Interviewer: The target is a colicin D immunity protein domain-containing protein from Hymenobacter: MMEDASWTTRVVAAIKDVADTSFQQRAWLGAGPEMSSFVETYCTLYDDNNFDGFLAQPAWEETGLNDAVRQEMVRLDQLFQAYQEPGSDAEILVDPKWQEVTQQAQQVLRTISAEATTAG

The starting antibody Fv, with heavy chain (HC) and light chain (LC) each numbered sequentially, is: VH: QVQLQQPGAELVRPGASVKLSCKASGYTLTRASINWFKQRPDQGLEWIGRIILGNGETHYNQKFKDKAILTVDRSSSTAYMQLSSLTSEDSAVYYCTRALVYYGITLRISYWGQGTSVTVSS VL: DVVMTQTPLSLPVSLGDQASISCRSSQTVLYMYGGYYLHWYLQKPGQSPKLLIYKASNRQSGVPDRFSGSGSGTDFTLKISRVEAEDLGVYFCSQSTQLSVTFGGGTKLEIK

Folding the sequences together gives this model.
């Protein structure tokens, strides 16, 4: 359980970086002290935290997340995997297709928050 | 999840060539690269070069440009490294790896094949 | 190429000891907007290297919190707070700020 919750915590944290467009504007464009990029954001979720393995694990209940969250994460994965970036990070941040990805990440986080509230 | 499959061993004669395979499974971004490394016990790890999966573009360590040729067969998701004019100096373990590329540089290497042990013997 | 120098080359320990491994690069490994592209790997006998720490201080998923990385500029350190048997092997630092990826010579962590 602690190991599964730790993996879940890291995946959710990586999804927060996908959802946080204000952070992206600062960090991807060098407008603040944070250092990041589109490719770093992708790498953190997929390579560092093994998002596809996380979604494919057979005992989903061990994640501590319900099925509604899983379905929304799968939709996020589909949108992110289909995304064809236009070139620079500046171009990505104004791309409506990227906005679809960030909005789905935001929806995942809203559903996680709603789950915690109804369970409490 | 990305997995990289390499044959375990190759025994080759001096002067010959060998073609090492690296089959990627799982999903891969078109902007990913397969990087190849040589490891001898007393020499550590050396970067040989990389191939970009989406377009086949190659980049080589200058030391290996006349030794190695990297190719990819996208239909089978298999990368290849051909080593030519083999000598005992080429006896090593060769790893293929998958890493993402950001403006021409490699981020970090999360996925390693198990390595192919190449033995060059007369 | 960026030269990576590791010390020590061999680090004998008892289980439960703290271990500290140093890595110095011949030039900065800071890459614009990306952070320090200095990474640490562990290679156990007969296995391929495995990523432990990326970008100086970030633990890869599944790496225990007894591993920590620190440093800046050209000087970096990997620490293991309490060495366990599974931690034995050869540790490599690596930089990826240029076309060529280069590795340090390795530090063998072994039982005293």
């Amino acid at each position: 359980m602690m190991e599964d919750a730790s993996w879940t915590t890291r995946v959710v944290a990586a999804i927060k970086d996908v959802a946080d467009t204000s952070f992206q504007q600062r960090a991807w464009l060098g407008a603040g002290p944070e250092m990041s990029s589109f490719v770093e954001t992708y790498c953190t979720l997929y390579d560092d935290n093994n998002f596809d393995g996380f979604l494919a694990q057979p005992a989903w209940e061990e994640t501590g997340l319900n099925d509604a969250v899983r379905q929304e994460m799968v939709r996020l994965d589909q949108l992110f995997q289909a995304y064809q970036e236009p070139g620079s990070d500046a171009e990505i941040l104004v791309d409506p297709k990227w906005q679809e990805v960030t909005q789905q990440a935001q929806q995942v986080l809203r559903t996680i928050s709603a789950e915690a509230t109804t369970a409490g | 999840q990305v997995q990289l499959q390499q044959p375990g061993a190759e025994l080759v004669r001096p002067g010959a060539s060998v073609k090492l395979s690296c089959k990627a499974s799982g999903y891969t971004l078109t902007r990913a690269s397969i990087n190849w490394f040589k490891q001898r016990p007393d020499q550590g790890l050396e970067w040989i070069g990389r191939i970009i999966l989406g377009n086949g573009e190659t980049h080589y360590n200058q030391k290996f440009k006349d030794k190695a040729i990297l190719t990819v067969d996208r239909s089978s998701s298999t990368a290849y490294m051909q080593l030519s004019s083999l000598t005992s100096e080429d006896s090593a373990v060769y790893y293929c790896t998958r890493a993402l590329v950001y403006y021409g540089i490699t981020l970090r290497i999360s996925y390693w094949g198990q390595g192919t042990s190449v033995t060059v013997s007369s | 190429d960026v030269v990576m120098t590791q010390t020590p080359l061999s680090l004998p320990v008892s289980l439960g000891d703290q271990a500290s491994i140093s890595c110095r690069s011949s030039q900065t490994v800071l890459y614009m907007y990306g952070g320090y592209y200095l990474h640490w790997y562990l290679q156990k006998p007969g296995q391929s290297p495995k990523l432990l720490i990326y970008k100086a201080s970030n633990r890869q998923s599944g790496v225990p919190d007894r591993f920590s990385g620190s440093g800046s500029g050209t000087d970096f350190t990997l620490k293991i707070s309490r060495v366990e048997a599974e931690d034995l092997g050869v540790y490599f630092c690596s930089q990826s700020t240029q076309l060529s990826v280069t590795f340090g010579g390795g530090t063998k962590l072994e039982i005293k």

Designer: All structures and changes in binding here are predictions, not measurements.

Interviewer: Is HC V101L with LC Y54N a favourable change?

Designer: Yes, it is predicted to be favourable, and becomes the baseline. LC Asn54 keeps the tyrosine's hydrogen bond to target Asp48, so a small polar side chain seems sufficient. HC Leu101, like valine, only grazes target Val39. Elsewhere, HC Tyr27 gains contact with target Tyr42, and HC Leu29 and Thr30 with target Glu85. Neither replacement can take sole credit.

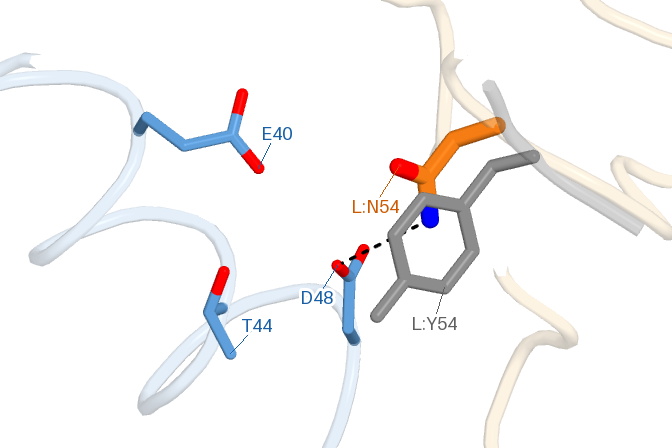
LC Y54N beside target Glu40, Thr44 and Asp48, with the old side chain gray, the new one orange and target residues blue. Here and below, any dashes link polar atoms that lie close in one sampled model; the text follows the consensus of the predictions, so the two can differ.

Interviewer: Would HC L107F with LC K55V make binding worse or better?

Designer: Far worse, the prediction says. HC Phe107 meets the same target helix residues as leucine: Val39, Glu40 and Cys43. But LC Val55 cannot form the lysine's salt bridge to Glu40. Leaving that acid without this partner is a plausible cost, though the bulkier ring may contribute.

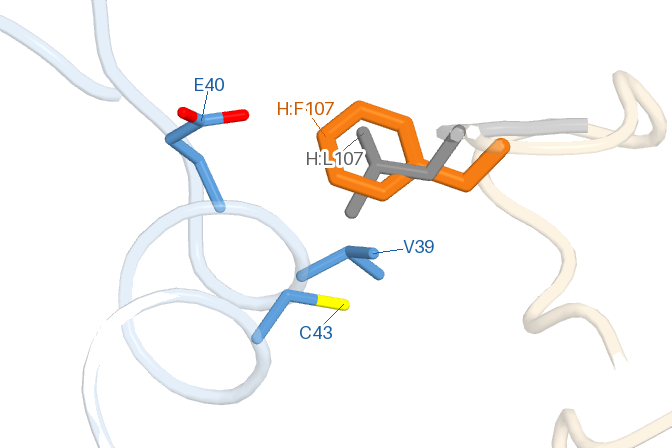
HC L107F with target Val39, Glu40 and Cys43.

Interviewer: Does HC R108I with LC R59K reduce affinity?

Designer: Yes, predicted affinity falls sharply. HC Arg108 bridges target Glu40 and Asp48, whereas isoleucine offers only nonpolar contact with target Val39 and Cys43. The pose shifts, and LC Lys59 lies against target Met35, where the arginine sat near the like charge of target Arg10. I suspect the lost salt bridges outweigh any relief from repulsion.

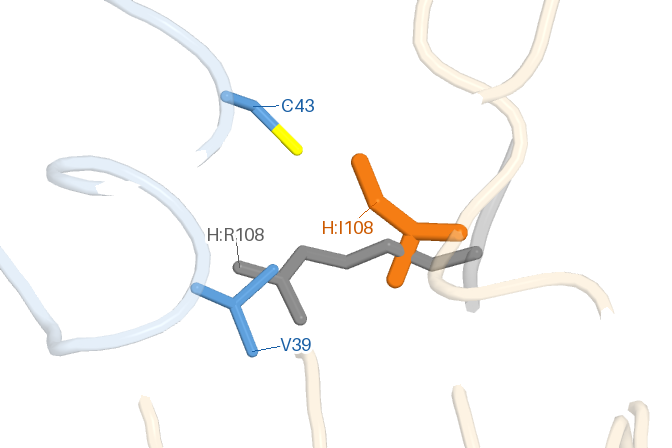
HC R108I with target Val39 and Cys43, the old binder overlaid on the new pose.

Interviewer: Does LC L30I with LC G35I improve binding, or is it a liability?

Designer: Neither; it is predicted to be neutral, so the baseline stays. LC position 30 loses its faint contact with target Met35, while LC Ile35 and Tyr33 settle against that loop residue. Rearranging nonpolar contact here seems to gain little.

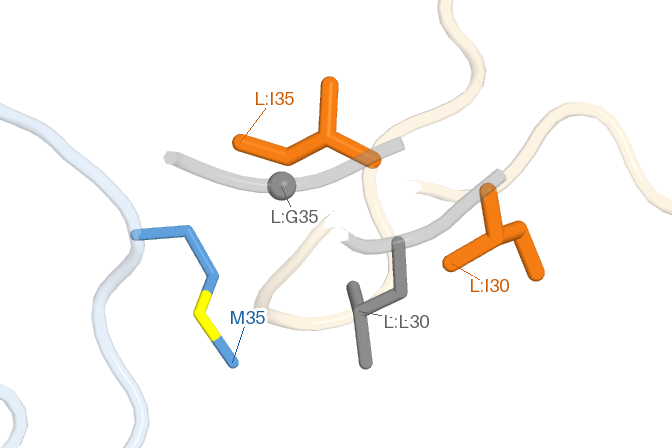
LC G35I and L30I with target Met35.

Interviewer: Could you say whether HC Y103R with LC Q60A is favourable?

Designer: No, it is predicted to be strongly unfavourable. HC Tyr103 has no stable contact, while arginine reaches target Gln84 and the backbone of target Tyr83, but in a different pose. LC Ala60 loses the glutamine's hydrogen bond to target Asp48. Either replacement could be unsettling the original arrangement.

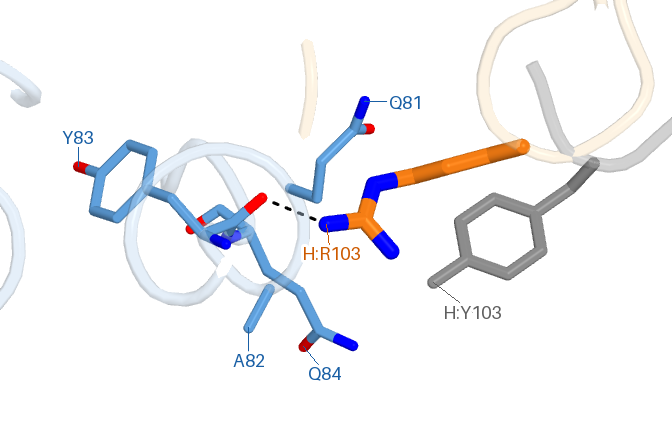
HC Y103R with target Gln81, Ala82, Tyr83 and Gln84, the old binder overlaid on the new pose.

Interviewer: Hypothetically, is a mutant with HC Y27F and HC L107F worse or better?

Designer: Worse, as modelled. The pose shifts: HC Phe27 leaves target Tyr42 and only brushes target Asp52, and HC Leu29 and Thr30 lose target Glu85. HC Phe107 keeps target Val39 and Cys43 but loses Glu40. Both mutants carrying this ring do poorly, hinting that it is too bulky, although neither isolates it.

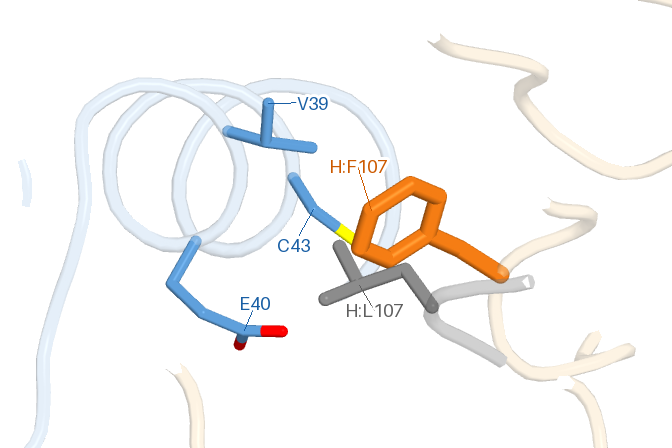
HC L107F with target Val39, Glu40 and Cys43.

Interviewer: Does LC G34S with LC S61T reduce affinity?

Designer: No, predicted affinity stays about the same. LC Ser34, like glycine, hardly reaches target Met35. LC Thr61 keeps the backbone hydrogen bond to target Asp48, and adds contact with target Trp7 and hydrogen bonds to Asp48 and Asn49. These bring no clear benefit, perhaps because they merely replace bonds to water.

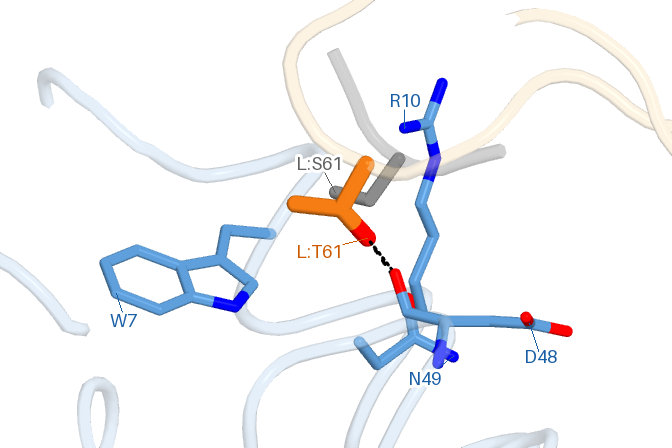
LC S61T with target Trp7, Arg10, Asp48 and Asn49.

Interviewer: Is HC Y27T with HC L101T an improvement or a liability?

Designer: Neither, by prediction. HC Thr27 lies against target Asp52 instead of Tyr42, and HC Thr101 loses a marginal touch on target Val39. As the pose shifts, HC Leu29 and Thr30 release target Glu85, while HC Leu100 and Ser110 gain target Asp47. The exchanges may roughly cancel.

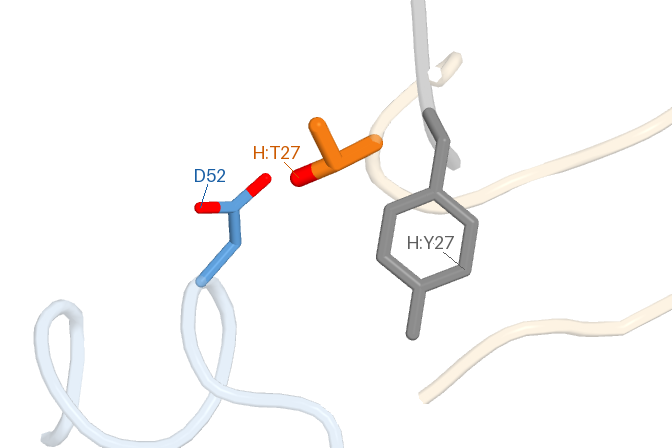
HC Y27T with target Asp52, the old binder overlaid on the new pose.

Interviewer: Is HC T30H with HC L107V favourable?

Designer: Yes, it is computed to be favourable, and both replacements enter the baseline. HC His30 rests against target Gln84, giving up the threonine's hydrogen bond to target Glu85. HC Val107 retains only target Val39, and HC Arg31 loses a salt bridge to target Asp89. A smaller residue may sit more easily against the helix, but the contacts don't really explain the gain.

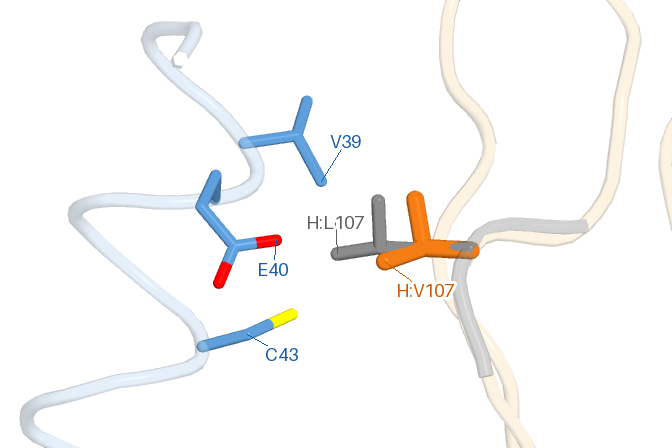
HC L107V with target Val39, Glu40 and Cys43.

Interviewer: Would HC H30T with HC Y103R make things worse or better?

Designer: Much worse, in the prediction. HC Thr30 bonds to target Asp52 rather than touching Gln84. In this baseline, HC Tyr103 contacts target Ser88 and the Asp89 backbone; arginine instead meets target Gln84 and forms a salt bridge with Glu85. Both Arg103 mutants adopt a different pose and fare badly, so I suspect the added charge draws the binder out of place.

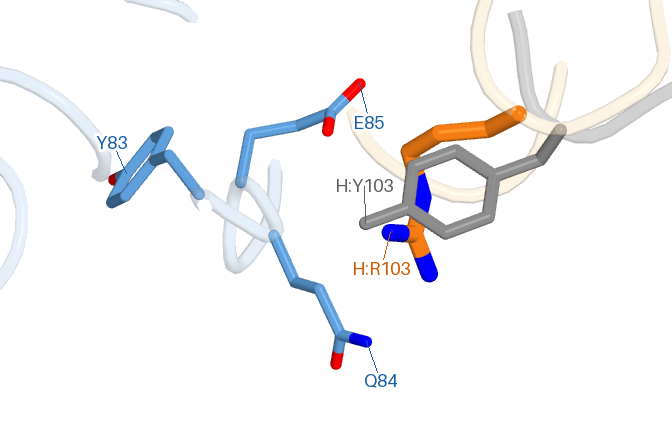
HC Y103R with target Tyr83, Gln84 and Glu85, the old binder overlaid on the new pose.

Interviewer: Does HC R31S with HC R108K lower affinity?

Designer: Yes, it lowers predicted affinity. HC Ser31 scarcely reaches target Glu85, which the arginine lay against. HC Lys108 keeps the salt bridge to target Asp48 but loses Glu40, perhaps because its single amine cannot span both acids as arginine's broad tip does. LC Arg59 and Ser61 also lose bonds to target Asp4 and Asp48, respectively.

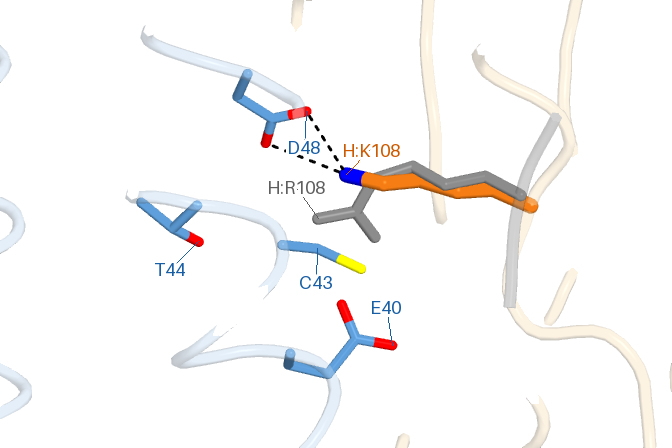
HC R108K with target Glu40, Cys43, Thr44 and Asp48.

Interviewer: Does HC L29F with LC S61V improve binding, or is it a liability?

Designer: It improves predicted binding, and this mutant becomes the baseline. HC Phe29 keeps target Tyr42 and adds Phe38, forming an aromatic cluster. LC Val61 retains the backbone bond to target Asp48 and nestles against that residue and target Trp7, Arg10 and Asn49. HC Tyr27 also gains a bond to the target Gln81 backbone. Both replacements plausibly bury more nonpolar surface, though their shares are unknown.

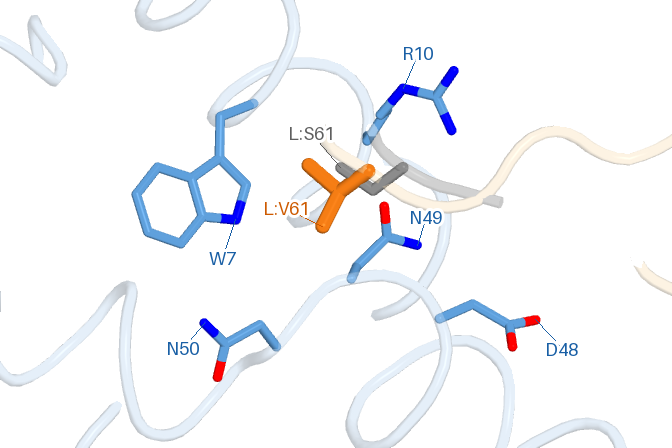
LC S61V with target Trp7, Arg10, Asp48, Asn49 and Asn50.

Interviewer: Would you call HC R31S with HC Y103L favourable?

Designer: Neither favourable nor harmful, as predicted. HC Ser31 gives up a salt bridge to target Glu85 and a bond to the Pro86 backbone, and HC Leu103 loses target Ser88 and Asp89. These contacts seem dispensable. That points to R108K as the likelier cost in the earlier R31S mutant, although the baseline differs.

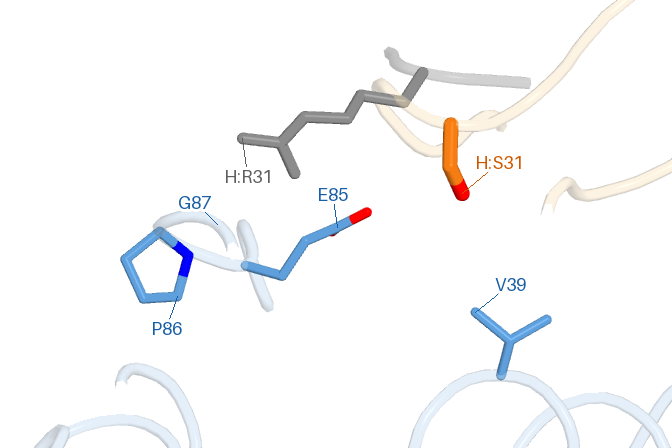
HC R31S with target Val39, Glu85, Pro86 and Gly87.

Interviewer: Would HC Y102W with LC R59F leave the binder worse or better?

Designer: Neither better nor worse, by prediction. HC Trp102 keeps target Ser37 and adds Val39, while LC Tyr33 trades its backbone bond with target Ser36 for one to Trp28. LC Phe59 bonds to target Arg10 through its backbone, just as arginine does, which may be why the side chain matters little.

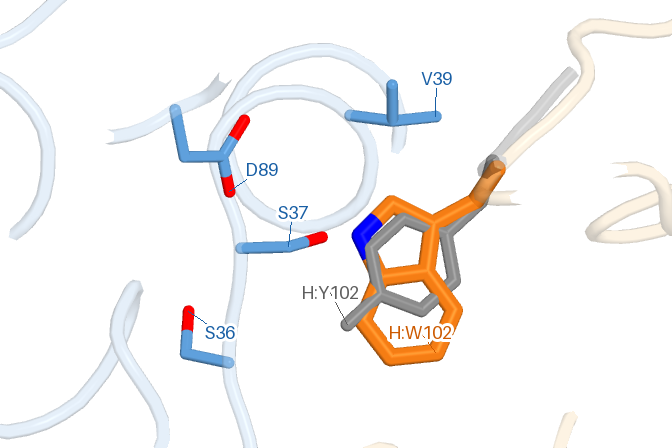
HC Y102W with target Ser36, Ser37, Val39 and Asp89.

Interviewer: Does HC F29I with HC R31K reduce affinity?

Designer: No, computed affinity is essentially unchanged. HC Ile29 keeps target Tyr42 but loses Phe38. HC Lys31 still touches target Glu85, without the salt bridge or the bond to Pro86. So the aromatic cluster appears optional, and LC Val61 may account for more of the earlier gain.

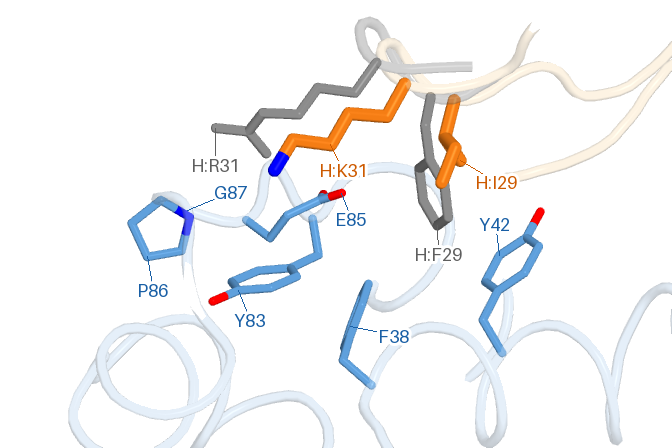
HC R31K and F29I with target Phe38, Tyr42, Tyr83, Glu85, Pro86 and Gly87.

Interviewer: Which design is best overall?

Designer: The baseline carrying HC L29F, T30H, V101L and L107V with LC Y54N and S61V. It is predicted to bind far better than the start, with a confidently modelled interface: VH: QVQLQQPGAELVRPGASVKLSCKASGYTFHRASINWFKQRPDQGLEWIGRIILGNGETHYNQKFKDKAILTVDRSSSTAYMQLSSLTSEDSAVYYCTRALLYYGITVRISYWGQGTSVTVSS VL: DVVMTQTPLSLPVSLGDQASISCRSSQTVLYMYGGYYLHWYLQKPGQSPKLLINKASNRQVGVPDRFSGSGSGTDFTLKISRVEAEDLGVYFCSQSTQLSVTFGGGTKLEIK

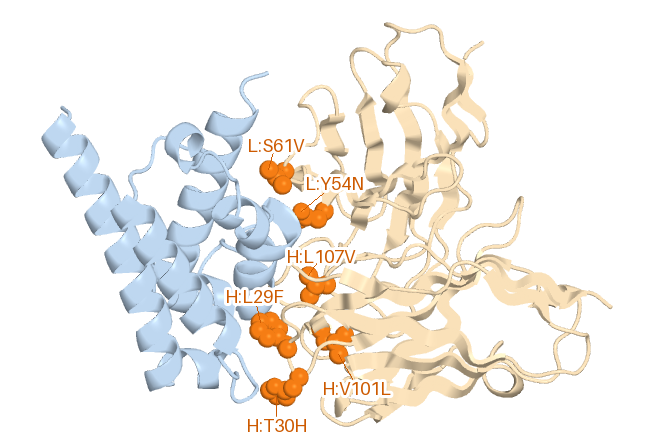
The final complex, with the target pale blue, the binder pale orange and side chains that differ from the start as orange spheres.

Interviewer: What does this target want from a binder?

Designer: The predictions favour positive and polar partners for its helical acids. HC Arg108 spans target Glu40 and Asp48, LC Lys55 and Tyr37 engage Glu40, and LC Asn54 and Gln60 bond to Asp48. HC Arg98 and Tyr111, never varied, hold target Asp47.

Around these, they favour nonpolar side chains: HC Leu100 across target Val39, Tyr42 and Cys43, a compact valine at HC 107, a hydrophobic residue at HC 29 against target Tyr42, and valine at LC 61 beside target Trp7. Extra contact with target Met35, or keeping the HC Arg31 salt bridge, seems to matter little.

They argue against replacing HC Arg108, even with lysine, stripping the polar groups from LC Lys55 or Gln60, and introducing phenylalanine at HC 107 or arginine at HC 103. Since every replacement comes paired with another, each of these preferences remains an inference.